Engineer: What is the target, and where does the binder sit on it?

Analyst: It is the transcriptional regulatory protein SrrA from an uncultured Oscillibacter species, possibly just one domain of it. The site spans a loop and the helical surfaces beside it.

Engineer: The target sequence is: MMELVSRVRALLRRAGQGAQRRTLSCGAVTLDHDRHEVRVSDQPVSLTLKEYDLLHFLVRNPGMVFTREKLLSDVWGYDYEGGTRTVDVHVQTLRQKLGESAKIIQTVRGVGYRAGEGRT

The starting design, an 87-residue minibinder, is: QHYYEEYTEEELKEMRKDFKKFNKYIAKAEKLSKKGKGKGLIRKLLKKAQRPLDAFADKLLKGPMEPELVSEFLEMDDKLFELFKAQ

How do they meet?

Analyst: All structures and binding effects here are computed, and none has been tested experimentally. The binder's second helix lies along target residues E81 to V89, while its third faces target K50, W76, Y80, T86 and H90.

Engineer: The first round is F81V, in the binder's third helix. What does the phenylalanine touch?

Analyst: It rests against target K50, W76 and Y80. With valine, predicted binding is weaker. V81 touches target Y78 instead, and binder D77, L80 and F84 all lose their contacts with target Y80. Valine seems to reorganize this aromatic patch unfavorably, so the starting design remains the parent sequence.

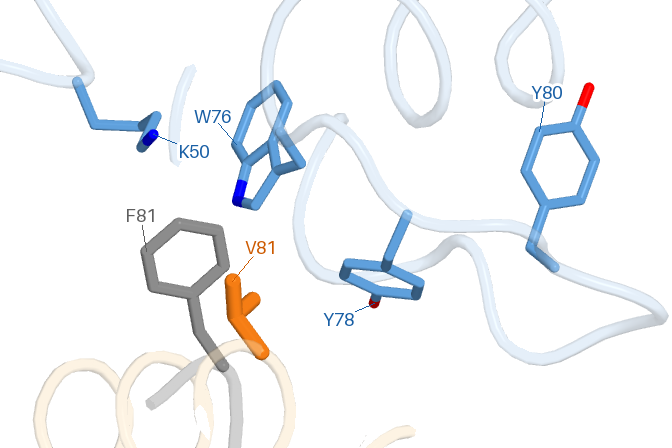
F81V near target K50, W76, Y78 and Y80, with the old side chain in gray, the new one in orange and target residues in blue. These views use one predicted model apiece and draw its polar contacts as dashes; the text follows the consensus of the predictions, so the two can differ.

Engineer: What about K48L, in the second helix?

Analyst: Binder K48 has no consistent contact with the target, and the mutation is predicted to be tolerated. Leucine finds no partner either, which probably explains the indifference. The parent sequence keeps its lysine.

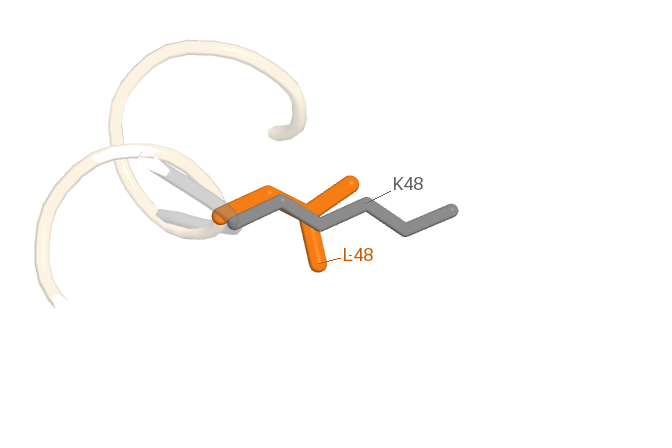
K48L, with no target residue close enough to show.

Engineer: And D54S/L61A/D77R together?

Analyst: Binder D54 lies against target G83 and R85, L61 against D88 and V89, and D77 hydrogen-bonds to W76, Y80 and T86. The combination is predicted to be severely damaging, and no reliable bound arrangement emerges. It removes two acids and shrinks a hydrophobic side chain, so the blame cannot be assigned to one mutation. None is kept.

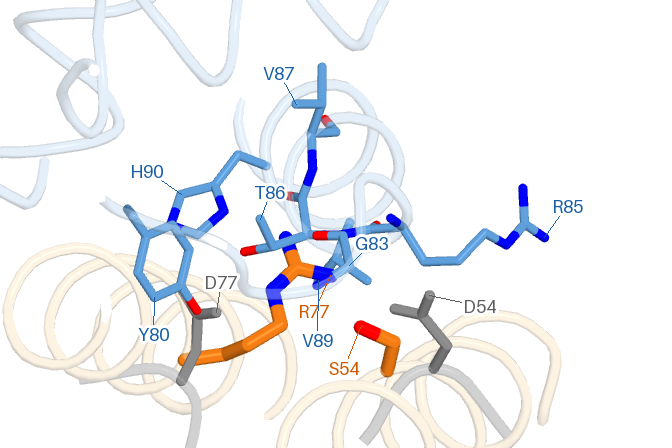
D77R and D54S, laid onto the earlier design's pose, near target Y80, G83, R85, T86 and H90.

Engineer: How does K17A fare?

Analyst: Binder K17 is in the first helix and makes no lasting target contact. Predicted binding is essentially unchanged. Alanine also stays clear of the target, and although binder R43 picks up a salt bridge to target D79, it brings no evident benefit. The parent sequence stands.

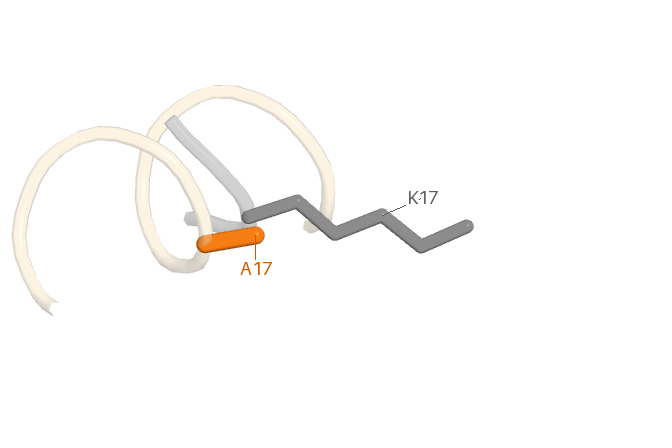
K17A, with no target residue in range to draw.

Engineer: What happens with D77E alone?

Analyst: The binder's aspartate sits against target T86 and hydrogen-bonds to it, W76 and Y80. Lengthening it is predicted to be tolerated. Glutamate keeps the bonds to W76 and T86 and trades Y80 for H90, while other contacts shuffle around it. A carboxylate can apparently accept hydrogen bonds here at either length. With no clear gain, D77 stays.

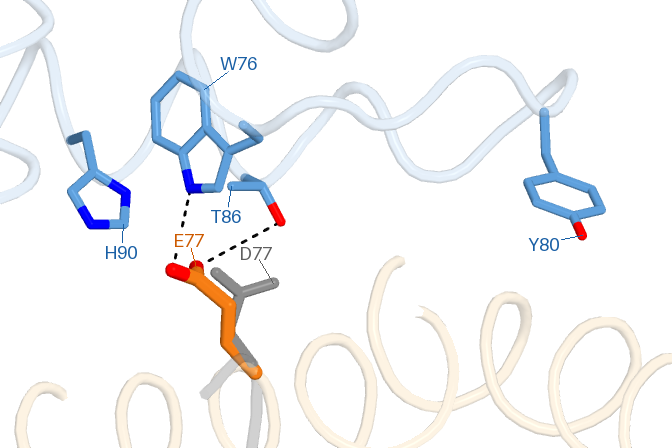
D77E among target W76, Y80, T86 and H90.

Engineer: Back at binder position 81, what does F81T do?

Analyst: It again removes the ring that contacts target K50, W76 and Y80. Predicted binding holds about level. Threonine touches K50 and hydrogen-bonds to it, and binder D54 gains bonds to the backbone of target T84 and R85. Since valine is similar in size, the hydroxyl may be what makes up for the missing ring. The parent sequence retains F81.

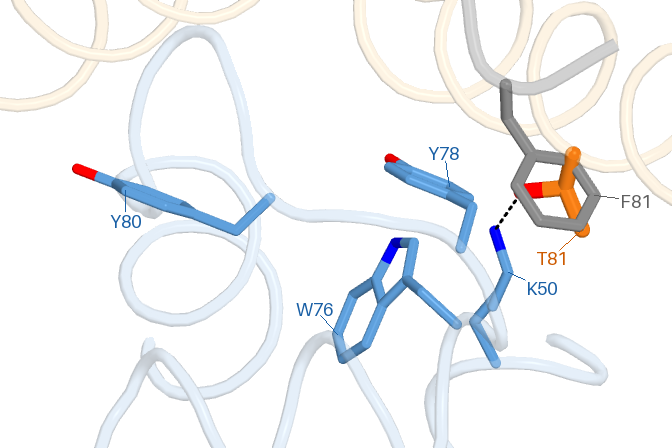
F81T beside target K50, W76, Y78 and Y80.

Engineer: Next is L61F, in the second helix.

Analyst: Binder L61 nestles against target D88 and V89. Phenylalanine brings a large predicted loss. It keeps those partners and reaches R85, but binder D54 no longer rests on R85, and binder K62 comes close to that like charge. The bulkier ring probably shifts how the helix sits. Leucine stays.

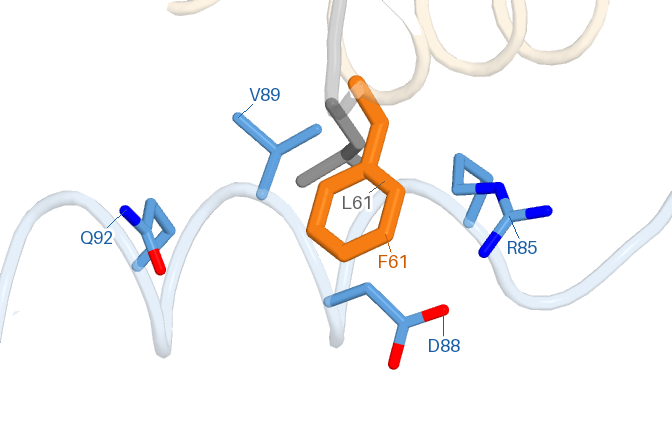
L61F near target R85, D88, V89 and Q92.

Engineer: And A57D, a turn earlier?

Analyst: Binder A57 lies against target R85. The mutation is predicted to diminish binding sharply. Aspartate touches the arginine without forming a salt bridge, while binder D54 loses its packing on G83 and R85, and L60 loses V89. The spot may be too tight for a larger, charged group, even beside an opposite charge. Alanine is retained.

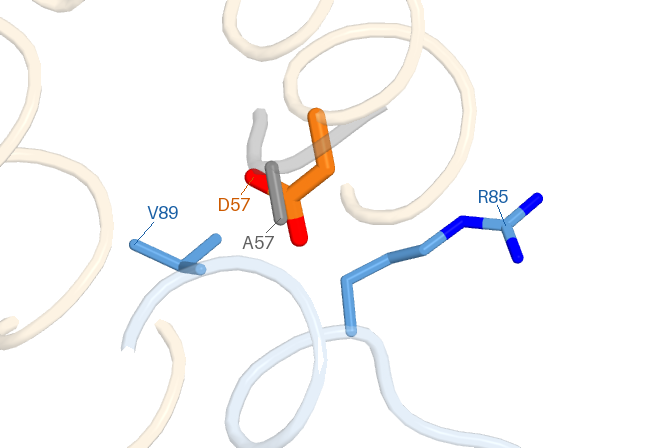
A57D beside target R85 and V89.

Engineer: What does L80K do in the third helix?

Analyst: Binder L80 leans on target Y80. With lysine, predicted binding is much weaker, and the binder has no dependable placement. There are no new contacts to interpret, but a charged side chain plausibly makes a poor cover for the tyrosine ring. The parent sequence is unchanged.

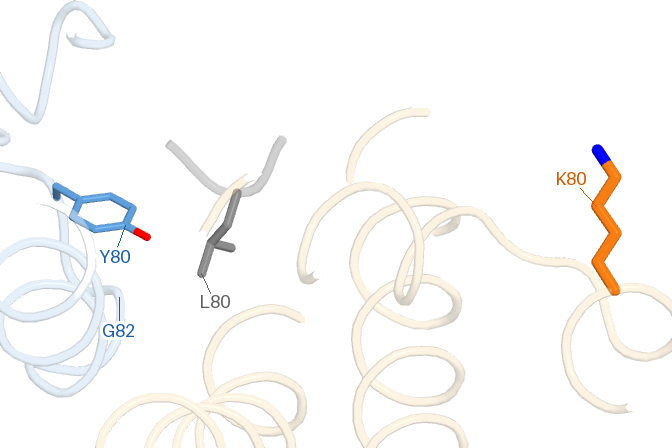
L80K, laid onto the earlier design's pose, near target Y80 and G82.

Engineer: How about D54E?

Analyst: Binder D54 rests on target G83 and R85. This mutation is predicted to be advantageous. Glutamate preserves both contacts and adds a hydrogen bond to the R85 backbone, while binder L53 settles against target G82. The extra methylene probably lets the carboxylate reach the backbone more comfortably. The D54E design becomes the parent sequence.

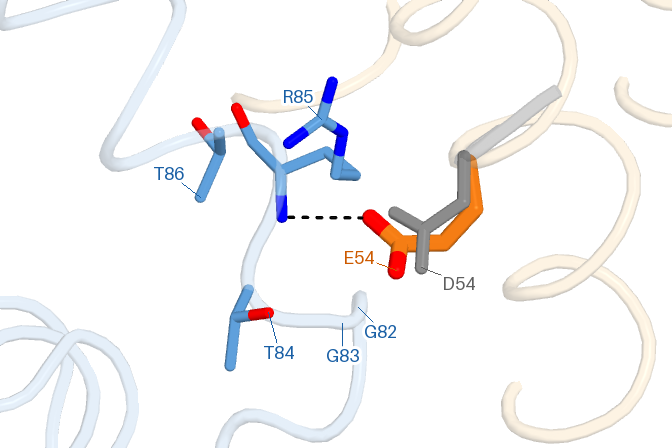
D54E alongside target G82, G83, T84, R85 and T86.

Engineer: On that parent sequence, what does D77I do?

Analyst: Binder D77 still hydrogen-bonds to target W76, Y80 and T86. Isoleucine gives a large predicted loss, with no trustworthy complex. Its side chain cannot accept hydrogen bonds, so, given that glutamate is tolerated, the likely problem is leaving these polar groups without a partner. D77 stays.

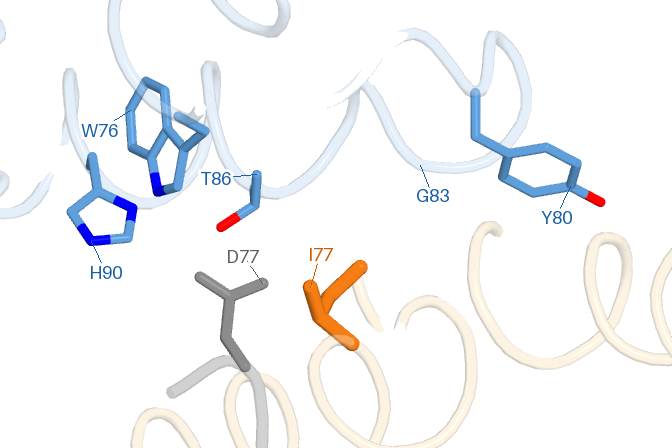
D77I near target W76, Y80, G83, T86 and H90.

Engineer: What about E54R/A57M/L61I?

Analyst: Binder E54 and A57 both contact target R85, and L61 now touches D88, V89 and Q92. Predicted binding is far weaker, and the binder's position becomes uncertain. Placing arginine near R85 could cause repulsion, and methionine or the branched isoleucine could spoil the fit, but their effects cannot be separated. All are dropped.

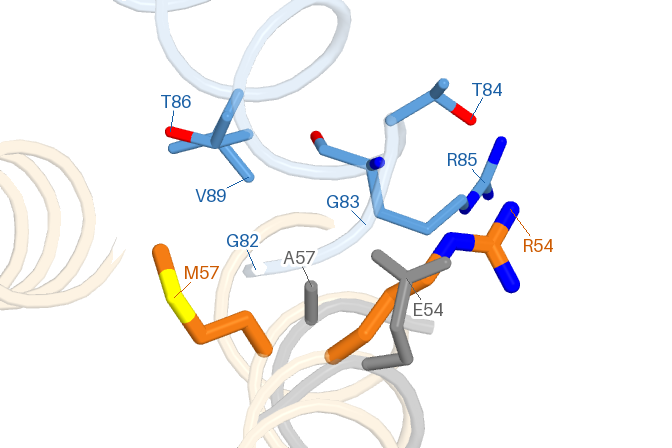
E54R and A57M, laid onto the earlier design's pose, near target G83, T84, R85, T86 and V89.

Engineer: And R43V/D77E/F84V?

Analyst: In this parent sequence, binder R43 forms a salt bridge with target E81 and a hydrogen bond to the D79 backbone. D77 bonds to W76, Y80 and T86, and F84 covers D79, Y80 and E81. The set is predicted to be strongly damaging. V43 has no stable partner, V84 loses Y80, and E77 loses W76, while binder F81 comes away from K50 and W76. D77E alone is tolerated in the starting design, which casts suspicion on the valines without isolating either. Nothing carries forward.

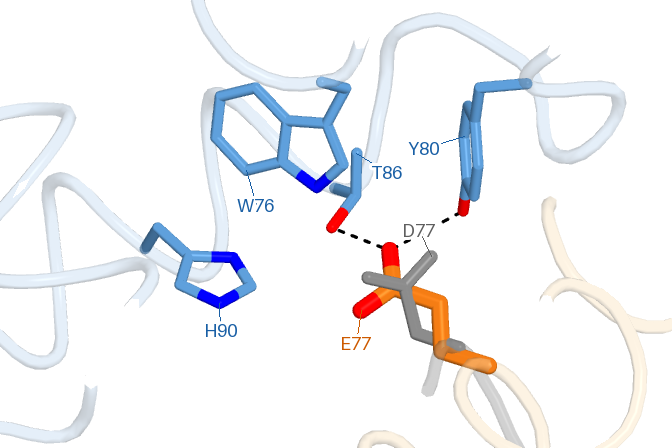
D77E with target W76, Y80, T86 and H90.

Engineer: What happens with L74K, in the third helix?

Analyst: Binder L74 sits against target H90. Lysine is predicted to diminish binding greatly. Yet it keeps H90, forms a salt bridge with target E51 and hydrogen-bonds to T93. Elsewhere, binder R43 loses its bridge to E81, and Q50 loses G82 and G83. The new interactions may pull the binder off the loop, though the local contacts do not explain the loss. Leucine remains.

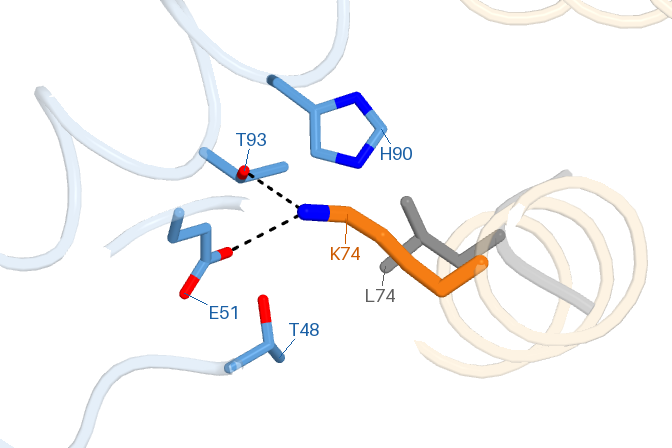
L74K near target T48, E51, H90 and T93.

Engineer: How does K44R/K47R/Q50A fare?

Analyst: All lie in the binder's second helix. K44 has no regular partner, K47 forms a salt bridge with target E81, and Q50 rests on G82 and G83. Together they are predicted to boost binding. R44 stays unengaged, R47 keeps the bridge, and A50 only grazes E81 and G82. Binder E54 adds a bond to the target T84 backbone, and L61 reaches R85. A smaller residue at 50 might let the helix settle, but no single mutation can be credited. All three enter the parent sequence.

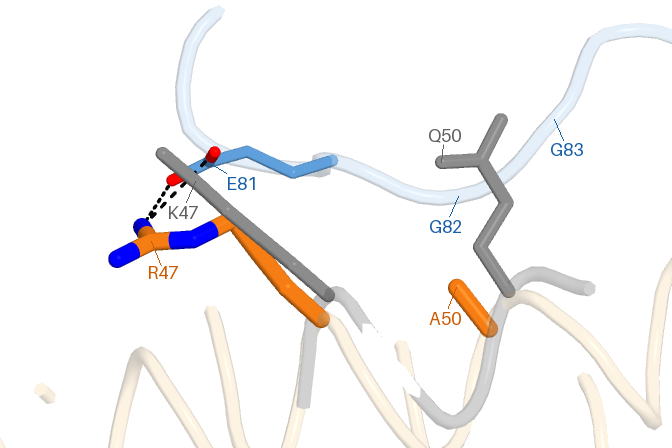
Q50A and K47R beside target E81, G82 and G83.

Engineer: What if E54D restores the original aspartate?

Analyst: Binder E54 now touches target G83 and R85 and bonds to the backbone of T84 and R85. Shortening it gives a predicted loss. Aspartate keeps those contacts, but binder R43 and R47 both lose their bridges to target E81, with R43 turning to D79. The shorter side chain may reach the backbone only by shifting the helix. Glutamate stays, now favored in both backgrounds.

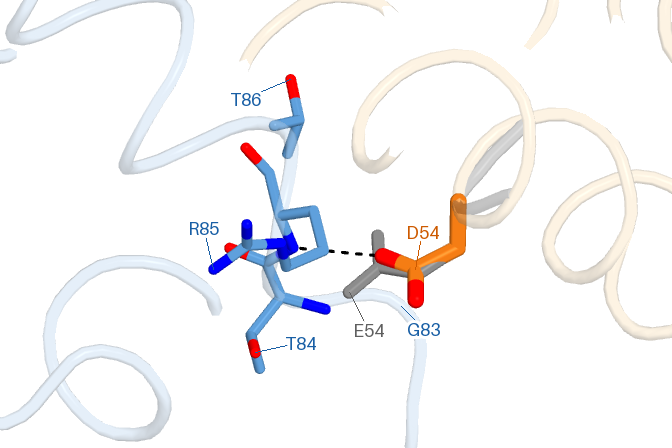
E54D, with the old binder laid onto the new pose, near target G83, T84, R85 and T86.

Engineer: And L74E?

Analyst: This again replaces the binder leucine that touches target H90. Predicted binding is about the same. Glutamate gives up H90 and sits near the like charge of target E51, and the contacts do not explain why that costs so little. Alongside L74K, it suggests that this leucine is dispensable but the choice of replacement matters. The parent sequence keeps L74.

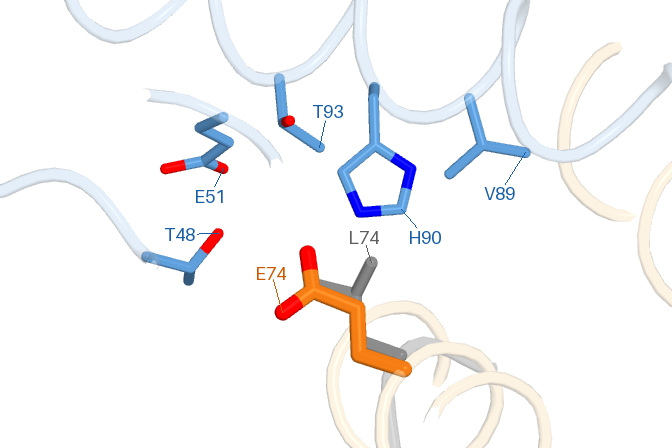
L74E near target T48, E51, V89, H90 and T93.

Engineer: Which design comes out best overall?

Analyst: The one carrying K44R/K47R/Q50A/D54E. Its predicted binding is much stronger than that of the starting design, and its interface is modeled with confidence.

Its sequence is: QHYYEEYTEEELKEMRKDFKKFNKYIAKAEKLSKKGKGKGLIRRLLRKAARPLEAFADKLLKGPMEPELVSEFLEMDDKLFELFKAQ

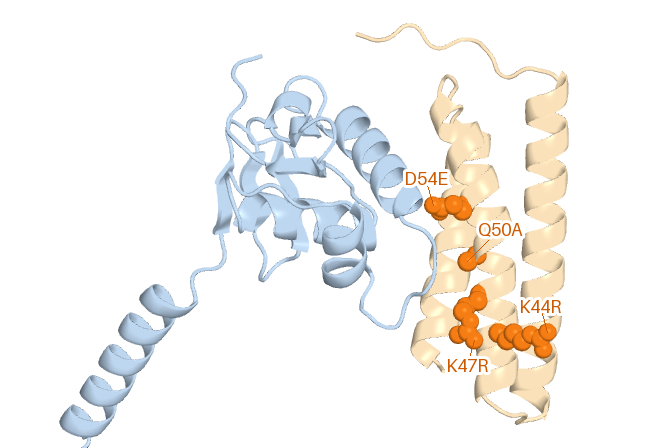
The final complex, with the target pale blue, the binder pale orange and the side chains that differ from the start as orange spheres.

Engineer: So what does this target want from a binder?

Analyst: Along the binder's second helix, the predictions favor positive side chains at 43 and 47 facing target E81, and glutamate at 54 reaching the backbone of T84 and R85. Alanine at 57 and aspartate at 58 flank target R85, while leucines at 60 and 61 cover V89. Alanine at 50 and arginine at 44 have support only as part of a group.

On the third helix, they favor an acid at binder 77 for the polar groups around target W76 and T86, with L80, F81 and F84 gathered around target Y80. Threonine is tolerated at binder 81, as is glutamate at 74. Binder M65 and F73 also contact the target, but their importance is untested.

The predictions argue against aspartate at binder 57, phenylalanine at 61, isoleucine at 77, valine at 81 and lysine at 74 or 80. An added contact or a nearby opposite charge is not enough on its own: the favored designs keep the target's loop and the helix after it engaged together.